The nanobody covers a patch of helices and loops on a putative bacterial pterin-4-alpha-carbinolamine dehydratase, where charged side chains lie beside a cluster of nonpolar ones. Every structure and outcome here is computed, with nothing measured at the bench.

Target sequence: MSELKEKHCTPCKKETTPLNAEEIKHFKKKINEDWKVVDDKKIRKSFSVKDFNAAIAFAQKIAVLADEEDHHPDLGVHYGSVEVEISTHNIGGLSPNDFILAAKIDAI

Starting binder sequence: QLQLVESGGGLVQAGGSMRLSCAASRNIDEMIVGWHRQAPGKQRELVAKILNDILSYADSVKGRFTISRDNTKNTVYLQMNSLKVEDTAVYYCAAQVVNEYGDYWGQGTQVTVSS

In silico complex, binder last:
Amino acid sequence: MSELKEKHCTPCKKETTPLNAEEIKHFKKKINEDWKVVDDKKIRKSFSVKDFNAAIAFAQKIAVLADEEDHHPDLGVHYGSVEVEISTHNIGGLSPNDFILAAKIDAI
Amino acid sequence: QLQLVESGGGLVQAGGSMRLSCAASRNIDEMIVGWHRQAPGKQRELVAKILNDILSYADSVKGRFTISRDNTKNTVYLQMNSLKVEDTAVYYCAAQVVNEYGDYWGQGTQVTVSS
Repeated sequence: MSELKEKHCTPCKKETTPLNAEEIKHFKKKINEDWKVVDDKKIRKSFSVKDFNAAIAFAQKIAVLADEEDHHPDLGVHYGSVEVEISTHNIGGLSPNDFILAAKIDAI
Repeated sequence: QLQLVESGGGLVQAGGSMRLSCAASRNIDEMIVGWHRQAPGKQRELVAKILNDILSYADSVKGRFTISRDNTKNTVYLQMNSLKVEDTAVYYCAAQVVNEYGDYWGQGTQVTVSS
């Protein structure tokens, strides 16, 4: 069984049904426990870093991953932290891609 | 590559039962496999889906249809009971596979419910 961080994001079609609550629970078990599910539509995690320069550097690493996967999170960059929020906008909710990206970010 | 082959469709009288099969060319663990249907002139709609042991149904079929799987045969079933004329449609099997481009779709099987 491959870990999610070893997989790749692929485009969802508009008709793809978002994951439901139980499916979300299934995929959430495969990523860091600190990720939080918000309204069954997105996942969010805050990453602690030393200072603002470290926050920017971490965000740049996320940007490289996001561009490689063609799947992009929303980032909040703060002194000492980066808040990461992931969803699949074209289906209005969560897909396995969101959890793949989360797992890759966890591994930075 | 993933191939999906539907079978089991046909003509049935209202109130009757029918079982559809979707045979996958490889193991279906961790795949979201679902049945969709499209009646003439209507948009394709999700009927039921399964991810391992997690089942989901459209409201219009709850209590009448049951989705299940047999991992030894890489096959997903849709048991359709208490069929109505409104259930008449082409039924498609589809799979969402993590780390593969797009969804995979079968060719469809016609279900016709006569009154």

Residues are numbered sequentially along each chain, not by an antibody scheme. At the start, the binder's CDR1 and CDR2 loops face the target helix running from Glu22 to Lys30, while CDR3 reaches the target's N-terminal loop and its Phe27, Pro96 and Ile100. Each step mutates the working design, the best variant so far.

Problem: What does Q96Y do in the binder's CDR3?

Solution: It gives a better predicted binder, which becomes the working design. Gln96 only grazes target Cys12, Thr16, Ser95 and Pro96, whereas tyrosine rests against Cys12, Thr16 and Pro96. Its broad ring probably fills space that glutamine leaves open. Binder Glu30 also gains contact with target Met1.

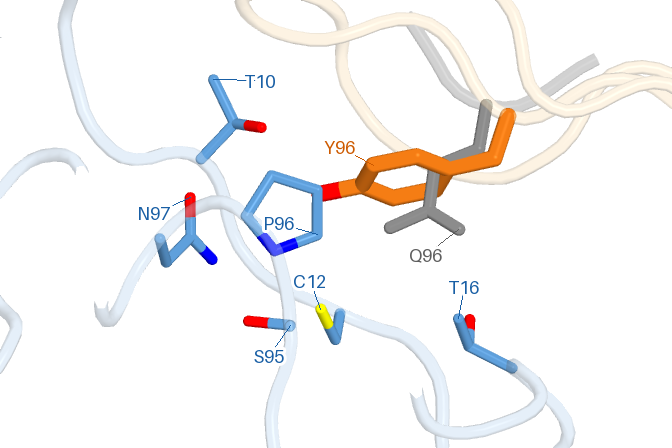
Q96Y near Cys12, Thr16 and Pro96, with the old side chain gray, the new one orange and target residues blue. Each close-up shows one of several predicted models, with close polar atoms joined by dashes; a bond that most other predictions lack is treated as absent in the text.

Problem: How do K49H and I54T fare together in CDR2?

Solution: The modelled interaction gets much weaker, and both are dropped. Binder Lys49 forms a salt bridge with target Glu23 and a hydrogen bond to the backbone of Pro18, while binder Ile54 lies against target Glu22, Glu23 and His26. The variant cannot be placed reliably. A shorter, mostly neutral histidine and a smaller, polar threonine could each be responsible.

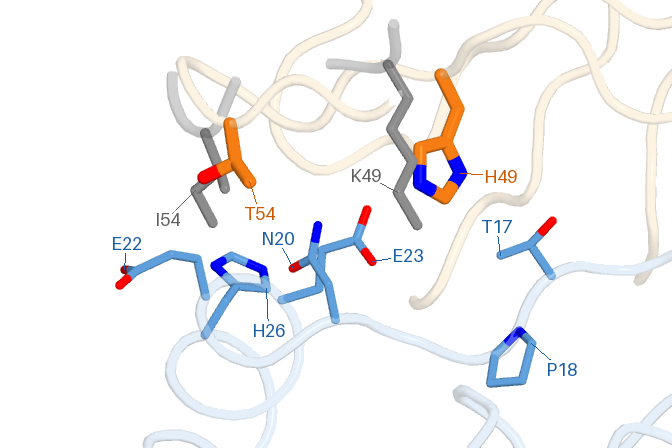
K49H and I54T beside target Pro18, Glu22, Glu23 and His26.

Problem: What follows from L51M, also in CDR2?

Solution: The variant is a poorer predicted binder, so Leu51 stays. Both side chains touch target Glu23, His26 and Phe27, and binder Asn99 even adds contact with target His8. The contacts do not explain the loss, though branched leucine may fit the helix better than flexible methionine.

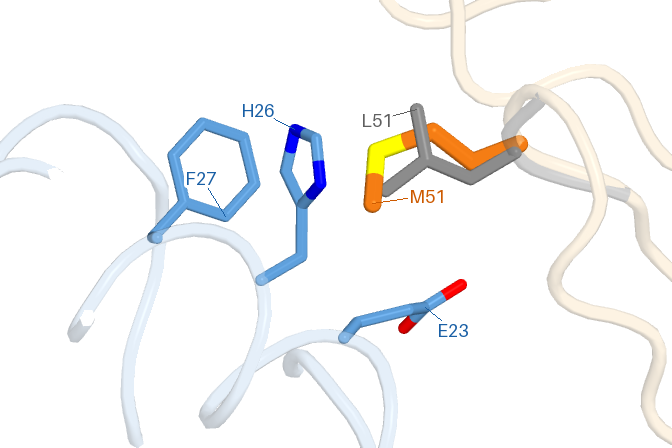
L51M against target Glu23, His26 and Phe27.

Problem: What happens with E30Y in CDR1?

Solution: This is a far poorer predicted binder and is set aside. Binder Glu30 touches target Met1, hydrogen-bonds to His26 and pairs with the positive charge of Lys30. With tyrosine, no dependable binding arrangement emerges, plausibly because a bulky neutral ring cannot replace that salt bridge.

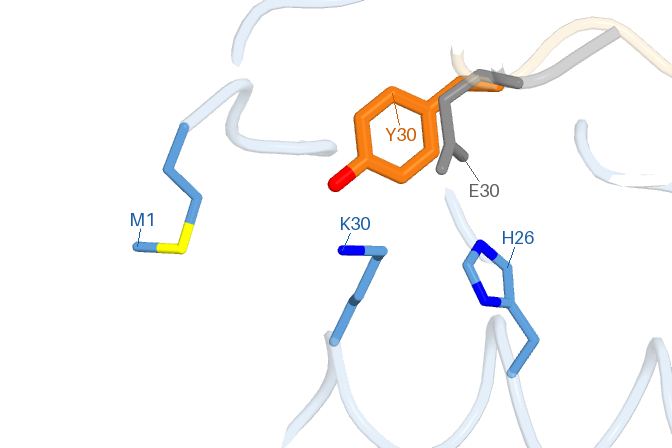
E30Y near target Met1, His26 and Lys30.

Problem: What is the effect of N99G in CDR3?

Solution: The modelled interaction gets stronger, and Gly99 is kept. Asn99 leans on target Lys7 and hydrogen-bonds to the backbone of His8, while glycine only skims His8, Thr10 and Ile100. Elsewhere, binder Lys49 and Tyr96 lose packing against target Glu23 and Cys12 respectively, and binder Ser56 loses a hydrogen bond to target Asn20. These losses cannot explain a gain; glycine may let the loop bend with less strain.

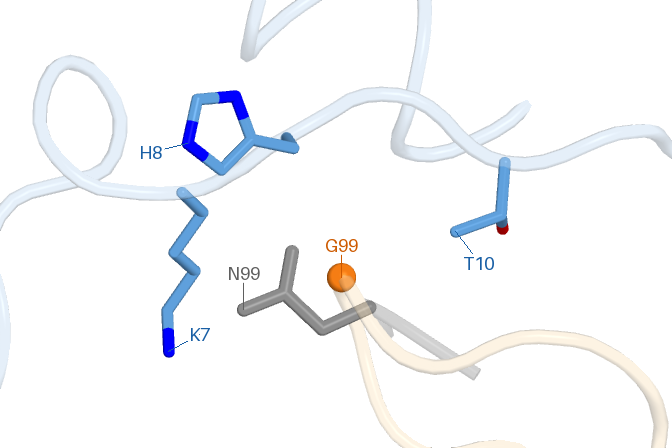
N99G beside target Lys7, His8 and Thr10.

Problem: How does the neighbouring mutation V98H turn out?

Solution: It makes a much poorer predicted binder and is discarded. Histidine meets the same target residues as valine (Lys7, Phe27, Pro96 and Ile100), and binder Gly99 gains a backbone hydrogen bond with target His8. The contacts reveal no cause, but a larger, polar ring may sit badly in this mostly nonpolar spot.

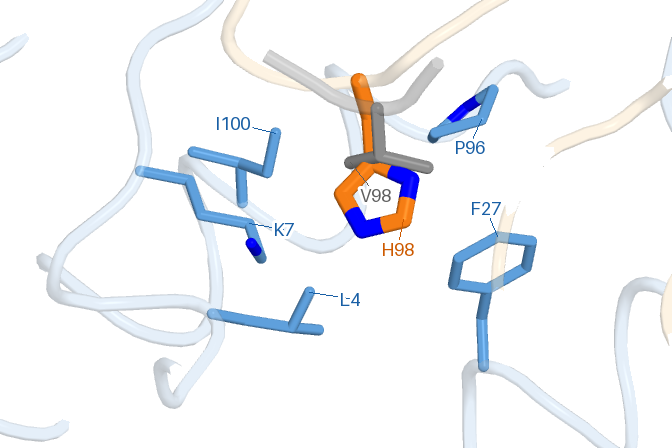
V98H among target Lys7, Phe27, Pro96 and Ile100.

Problem: And V98W, at the same position?

Solution: Again the modelled interaction gets far weaker, leaving Val98 in place. Tryptophan retains valine's partners and also reaches target Leu4. Since both a polar and a largely nonpolar aromatic ring do badly, size or shape seems a likelier obstacle than polarity alone.

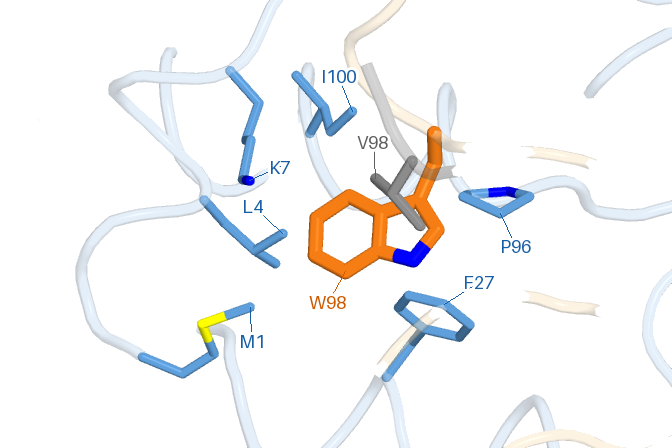
V98W with target Leu4, Lys7, Phe27, Pro96 and Ile100.

Problem: What comes of combining Y96L, V98P and Y101D in CDR3?

Solution: The result is a better predicted binder, and all three carry forward. Leu96 touches target Pro96 as tyrosine does. Pro98 keeps target Phe27 and Pro96 but gives up Lys7 and Ile100, and Asp101 only brushes target Thr10 and Pro11, where Tyr101 rests on Pro11. Compact proline may stiffen the loop usefully, but no single mutation can be credited.

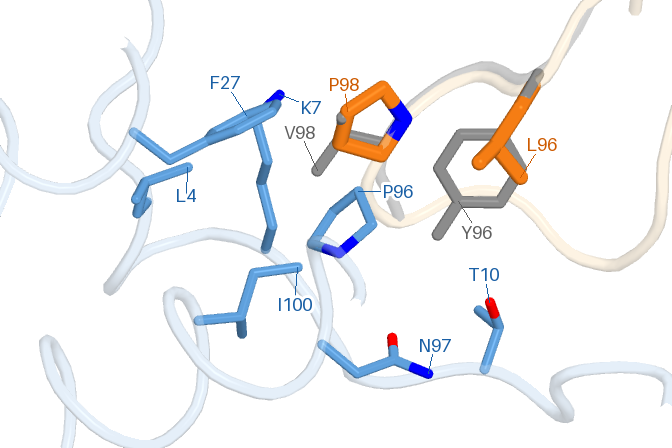
V98P and Y96L near target Lys7, Phe27, Pro96 and Ile100.

Problem: Where do K49R in CDR2 and L96Y in CDR3 lead?

Solution: The modelled interaction gets stronger, and both enter the working design. Arg49 preserves lysine's salt bridge to target Glu23, adds hydrogen bonds to the backbone of Thr17 and Pro18, and lies against Thr17. Its guanidinium group has enough donors to link helix and loop, which may explain the gain. Binder position 96 touches target Pro96 either way, though the restored tyrosine could also contribute.

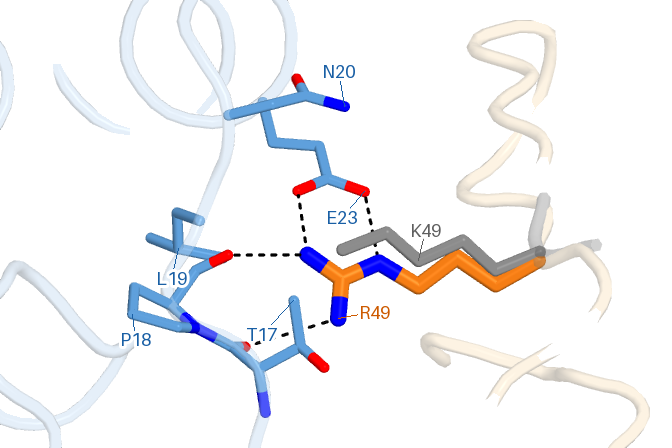
K49R beside target Thr17, Pro18 and Glu23.

Problem: What do N52G in CDR2 and Y96F in CDR3 do together?

Solution: They yield a far poorer predicted binder, and neither is retained. Glycine loses Asn52's faint contact with target His26, while Phe96 still meets target Pro96. Binder Glu30 also loses its hydrogen bond to His26. A looser CDR2 or the missing tyrosine hydroxyl could be the cause.

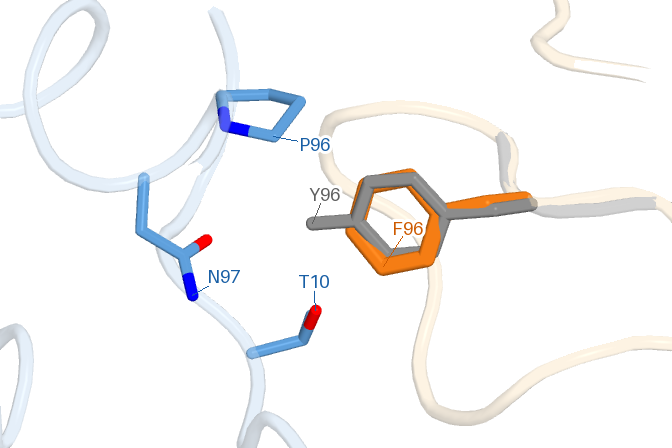
Y96F near target Thr10, Pro96 and Asn97.

Problem: How does the binder respond to E30D in CDR1?

Solution: Its modelled interaction gets weaker, so Glu30 remains. Aspartate keeps the hydrogen bond to target His26 but loses the salt bridge to Lys30. The charge is unchanged, which suggests that glutamate's extra methylene supplies the reach to serve both partners.

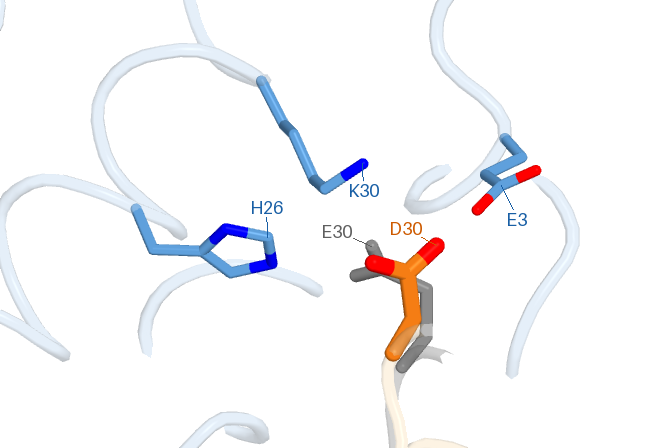
E30D with target His26 and Lys30.

Problem: What about I32V, also in CDR1?

Solution: A much poorer predicted binder results, and Ile32 stays. Isoleucine makes only glancing contact with target Leu19 and Pro96, and valine makes none consistently. So small a change hardly explains so large a loss; the extra methyl group may fill a gap or support neighbouring binder loops.

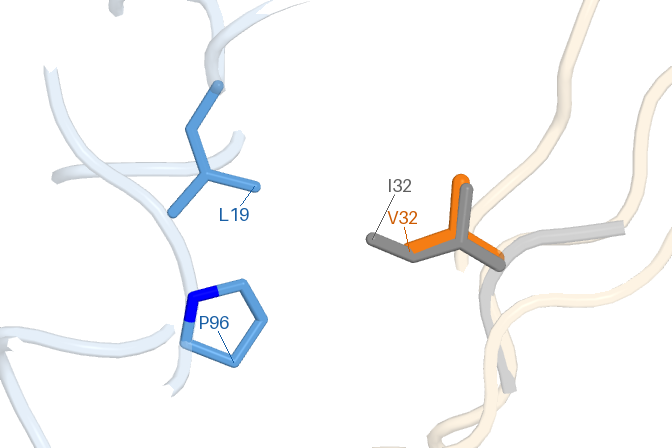
I32V near target Leu19 and Pro96.

Problem: What happens when I32F in CDR1 joins R49Q and L51I in CDR2?

Solution: The modelled interaction becomes far weaker, and all three are dropped. With no trustworthy placement, the new contacts are unknown. Glutamine lacks the charge that Arg49 offers target Glu23, isoleucine branches differently from Leu51 against the target helix, and phenylalanine may crowd target Leu19 and Pro96. Their effects cannot be separated.

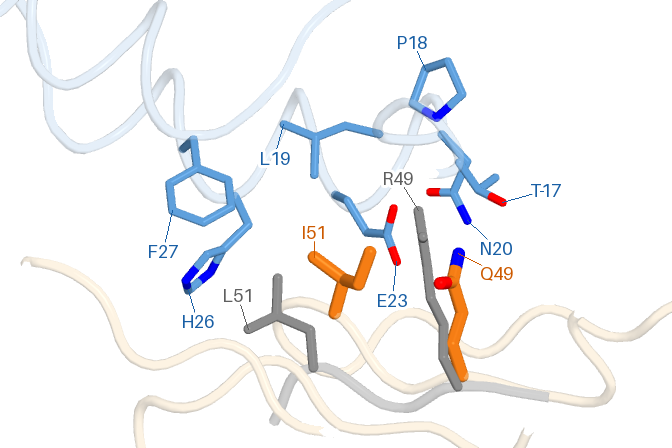
R49Q and L51I, laid onto the earlier design's pose, near target Thr17, Pro18, Glu23, His26 and Phe27.

Problem: How does L51Y in CDR2 fare alongside D101T in CDR3?

Solution: This variant is a far poorer predicted binder and is not kept. Tyr51 holds on to target His26 and Phe27 but loses Glu23, and Thr101 grazes target Thr10 without reaching Pro11. Binder Glu30 loses its hydrogen bond to His26, and binder Pro98 parts from Phe27. The larger tyrosine may wedge the surfaces apart, although Thr101 may share the blame.

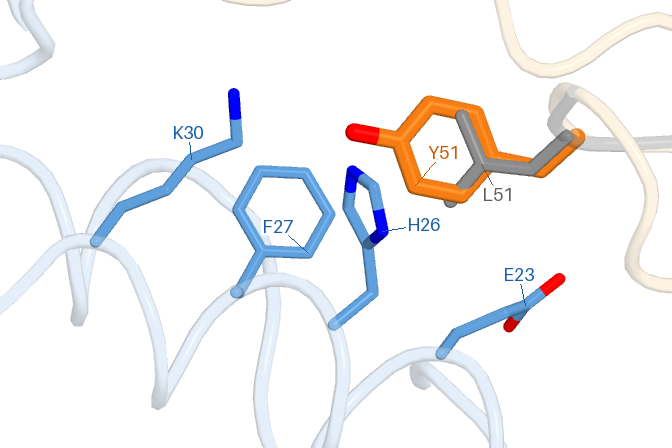
L51Y with target Glu23, His26, Phe27 and Lys30.

Problem: What results from R49K and N52V in CDR2 with E100D in CDR3?

Solution: The modelled interaction gets much weaker, so the working design stands. Lys49 keeps the salt bridge to target Glu23 but loses arginine's hold on Thr17 and Pro18, and binder framework residue Leu46 also leaves Thr17. Val52 still skims target His26, and Asp100 retains a hydrogen bond from its backbone to target Thr10. The lost contacts point toward position 49 without proving it responsible.

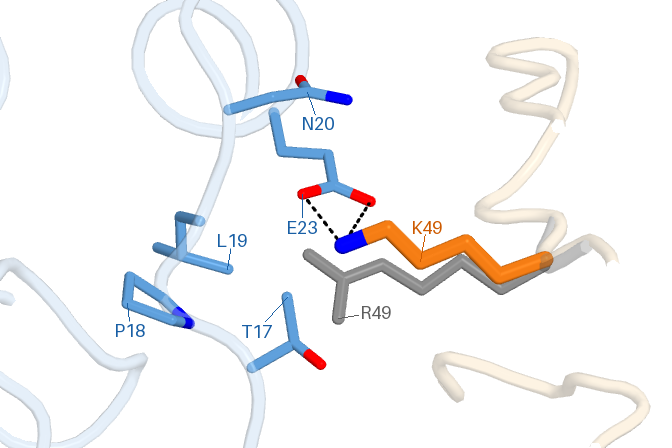
R49K beside target Thr17, Pro18 and Glu23.

Problem: What does L51W do on its own?

Solution: It produces a much poorer predicted binder and is rejected. Leu51 fits against target Glu23, His26 and Phe27, whereas the tryptophan variant finds no convincing position. Together with the methionine result, this suggests a space that suits leucine's particular size and shape.

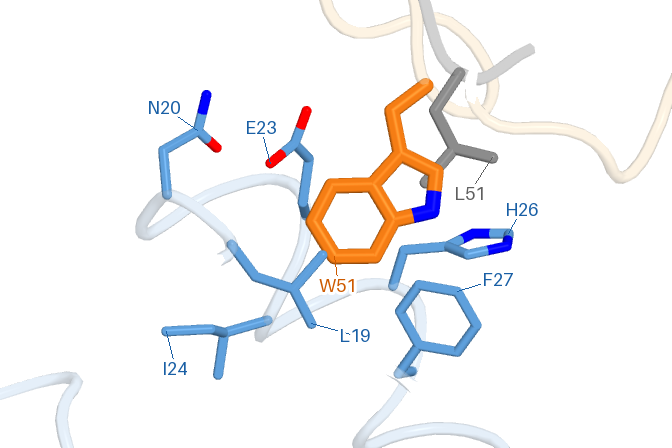
L51W, laid onto the earlier design's pose, near target Glu23, His26 and Phe27.

Problem: How do E30K in CDR1 and P98L in CDR3 turn out?

Solution: The modelled interaction gets far weaker, and neither carries forward. The complex is too uncertain to assign contacts. Lysine would face target Lys30 with a like charge in place of Glu30's salt bridge, and leucine would replace proline's compact ring against target Phe27 and Pro96. Repulsion is a plausible cause, but either mutation may matter.

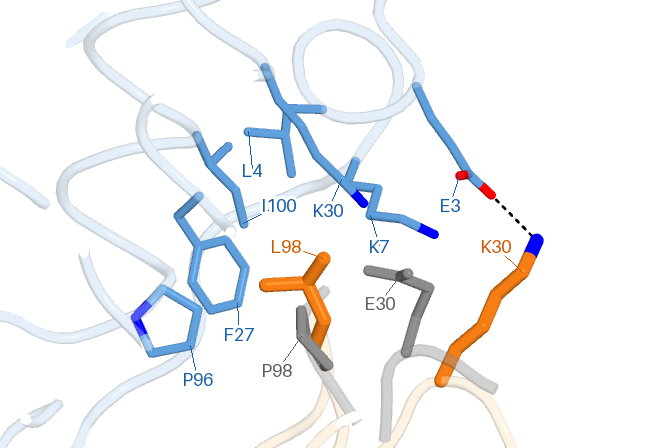
P98L and E30K near target Phe27, Lys30 and Pro96.

The best design overall is the one formed by K49R and L96Y. It differs from the start by K49R, Q96Y, V98P, N99G and Y101D, and is a far better predicted binder, with a confidently modelled interface.

Final binder sequence: QLQLVESGGGLVQAGGSMRLSCAASRNIDEMIVGWHRQAPGKQRELVARILNDILSYADSVKGRFTISRDNTKNTVYLQMNSLKVEDTAVYYCAAYVPGEDGDYWGQGTQVTVSS

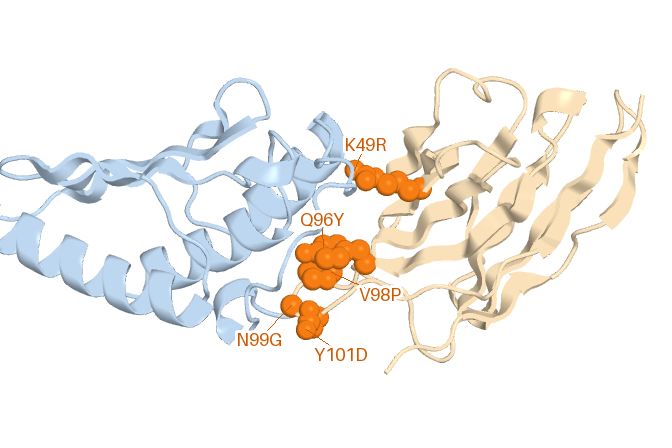
The final complex, with the target pale blue, the binder pale orange and side chains that differ from the start as orange spheres.

Against this target, the predictions favor two long, charged binder side chains: Glu30 to reach target His26 and Lys30, and Arg49 to join target Glu23 to the backbone of Thr17 and Pro18. Along the helix, they favor the aliphatic Leu51 and Ile54 of the binder, with Leu46 against target Thr17 and Ile32 retained despite its sparse contacts.

In CDR3, the preferred combination is Tyr96 on target Pro96, a compact nonpolar residue such as Pro98 against target Phe27 and Pro96, and Gly99, with the backbone of binder Glu100 bonding to target Thr10. The predictions argue against shortening or removing the acid at binder position 30, trimming Ile32, replacing Leu51, or putting an aromatic ring at position 98. Here they reward fit and reach more consistently than additional contacts.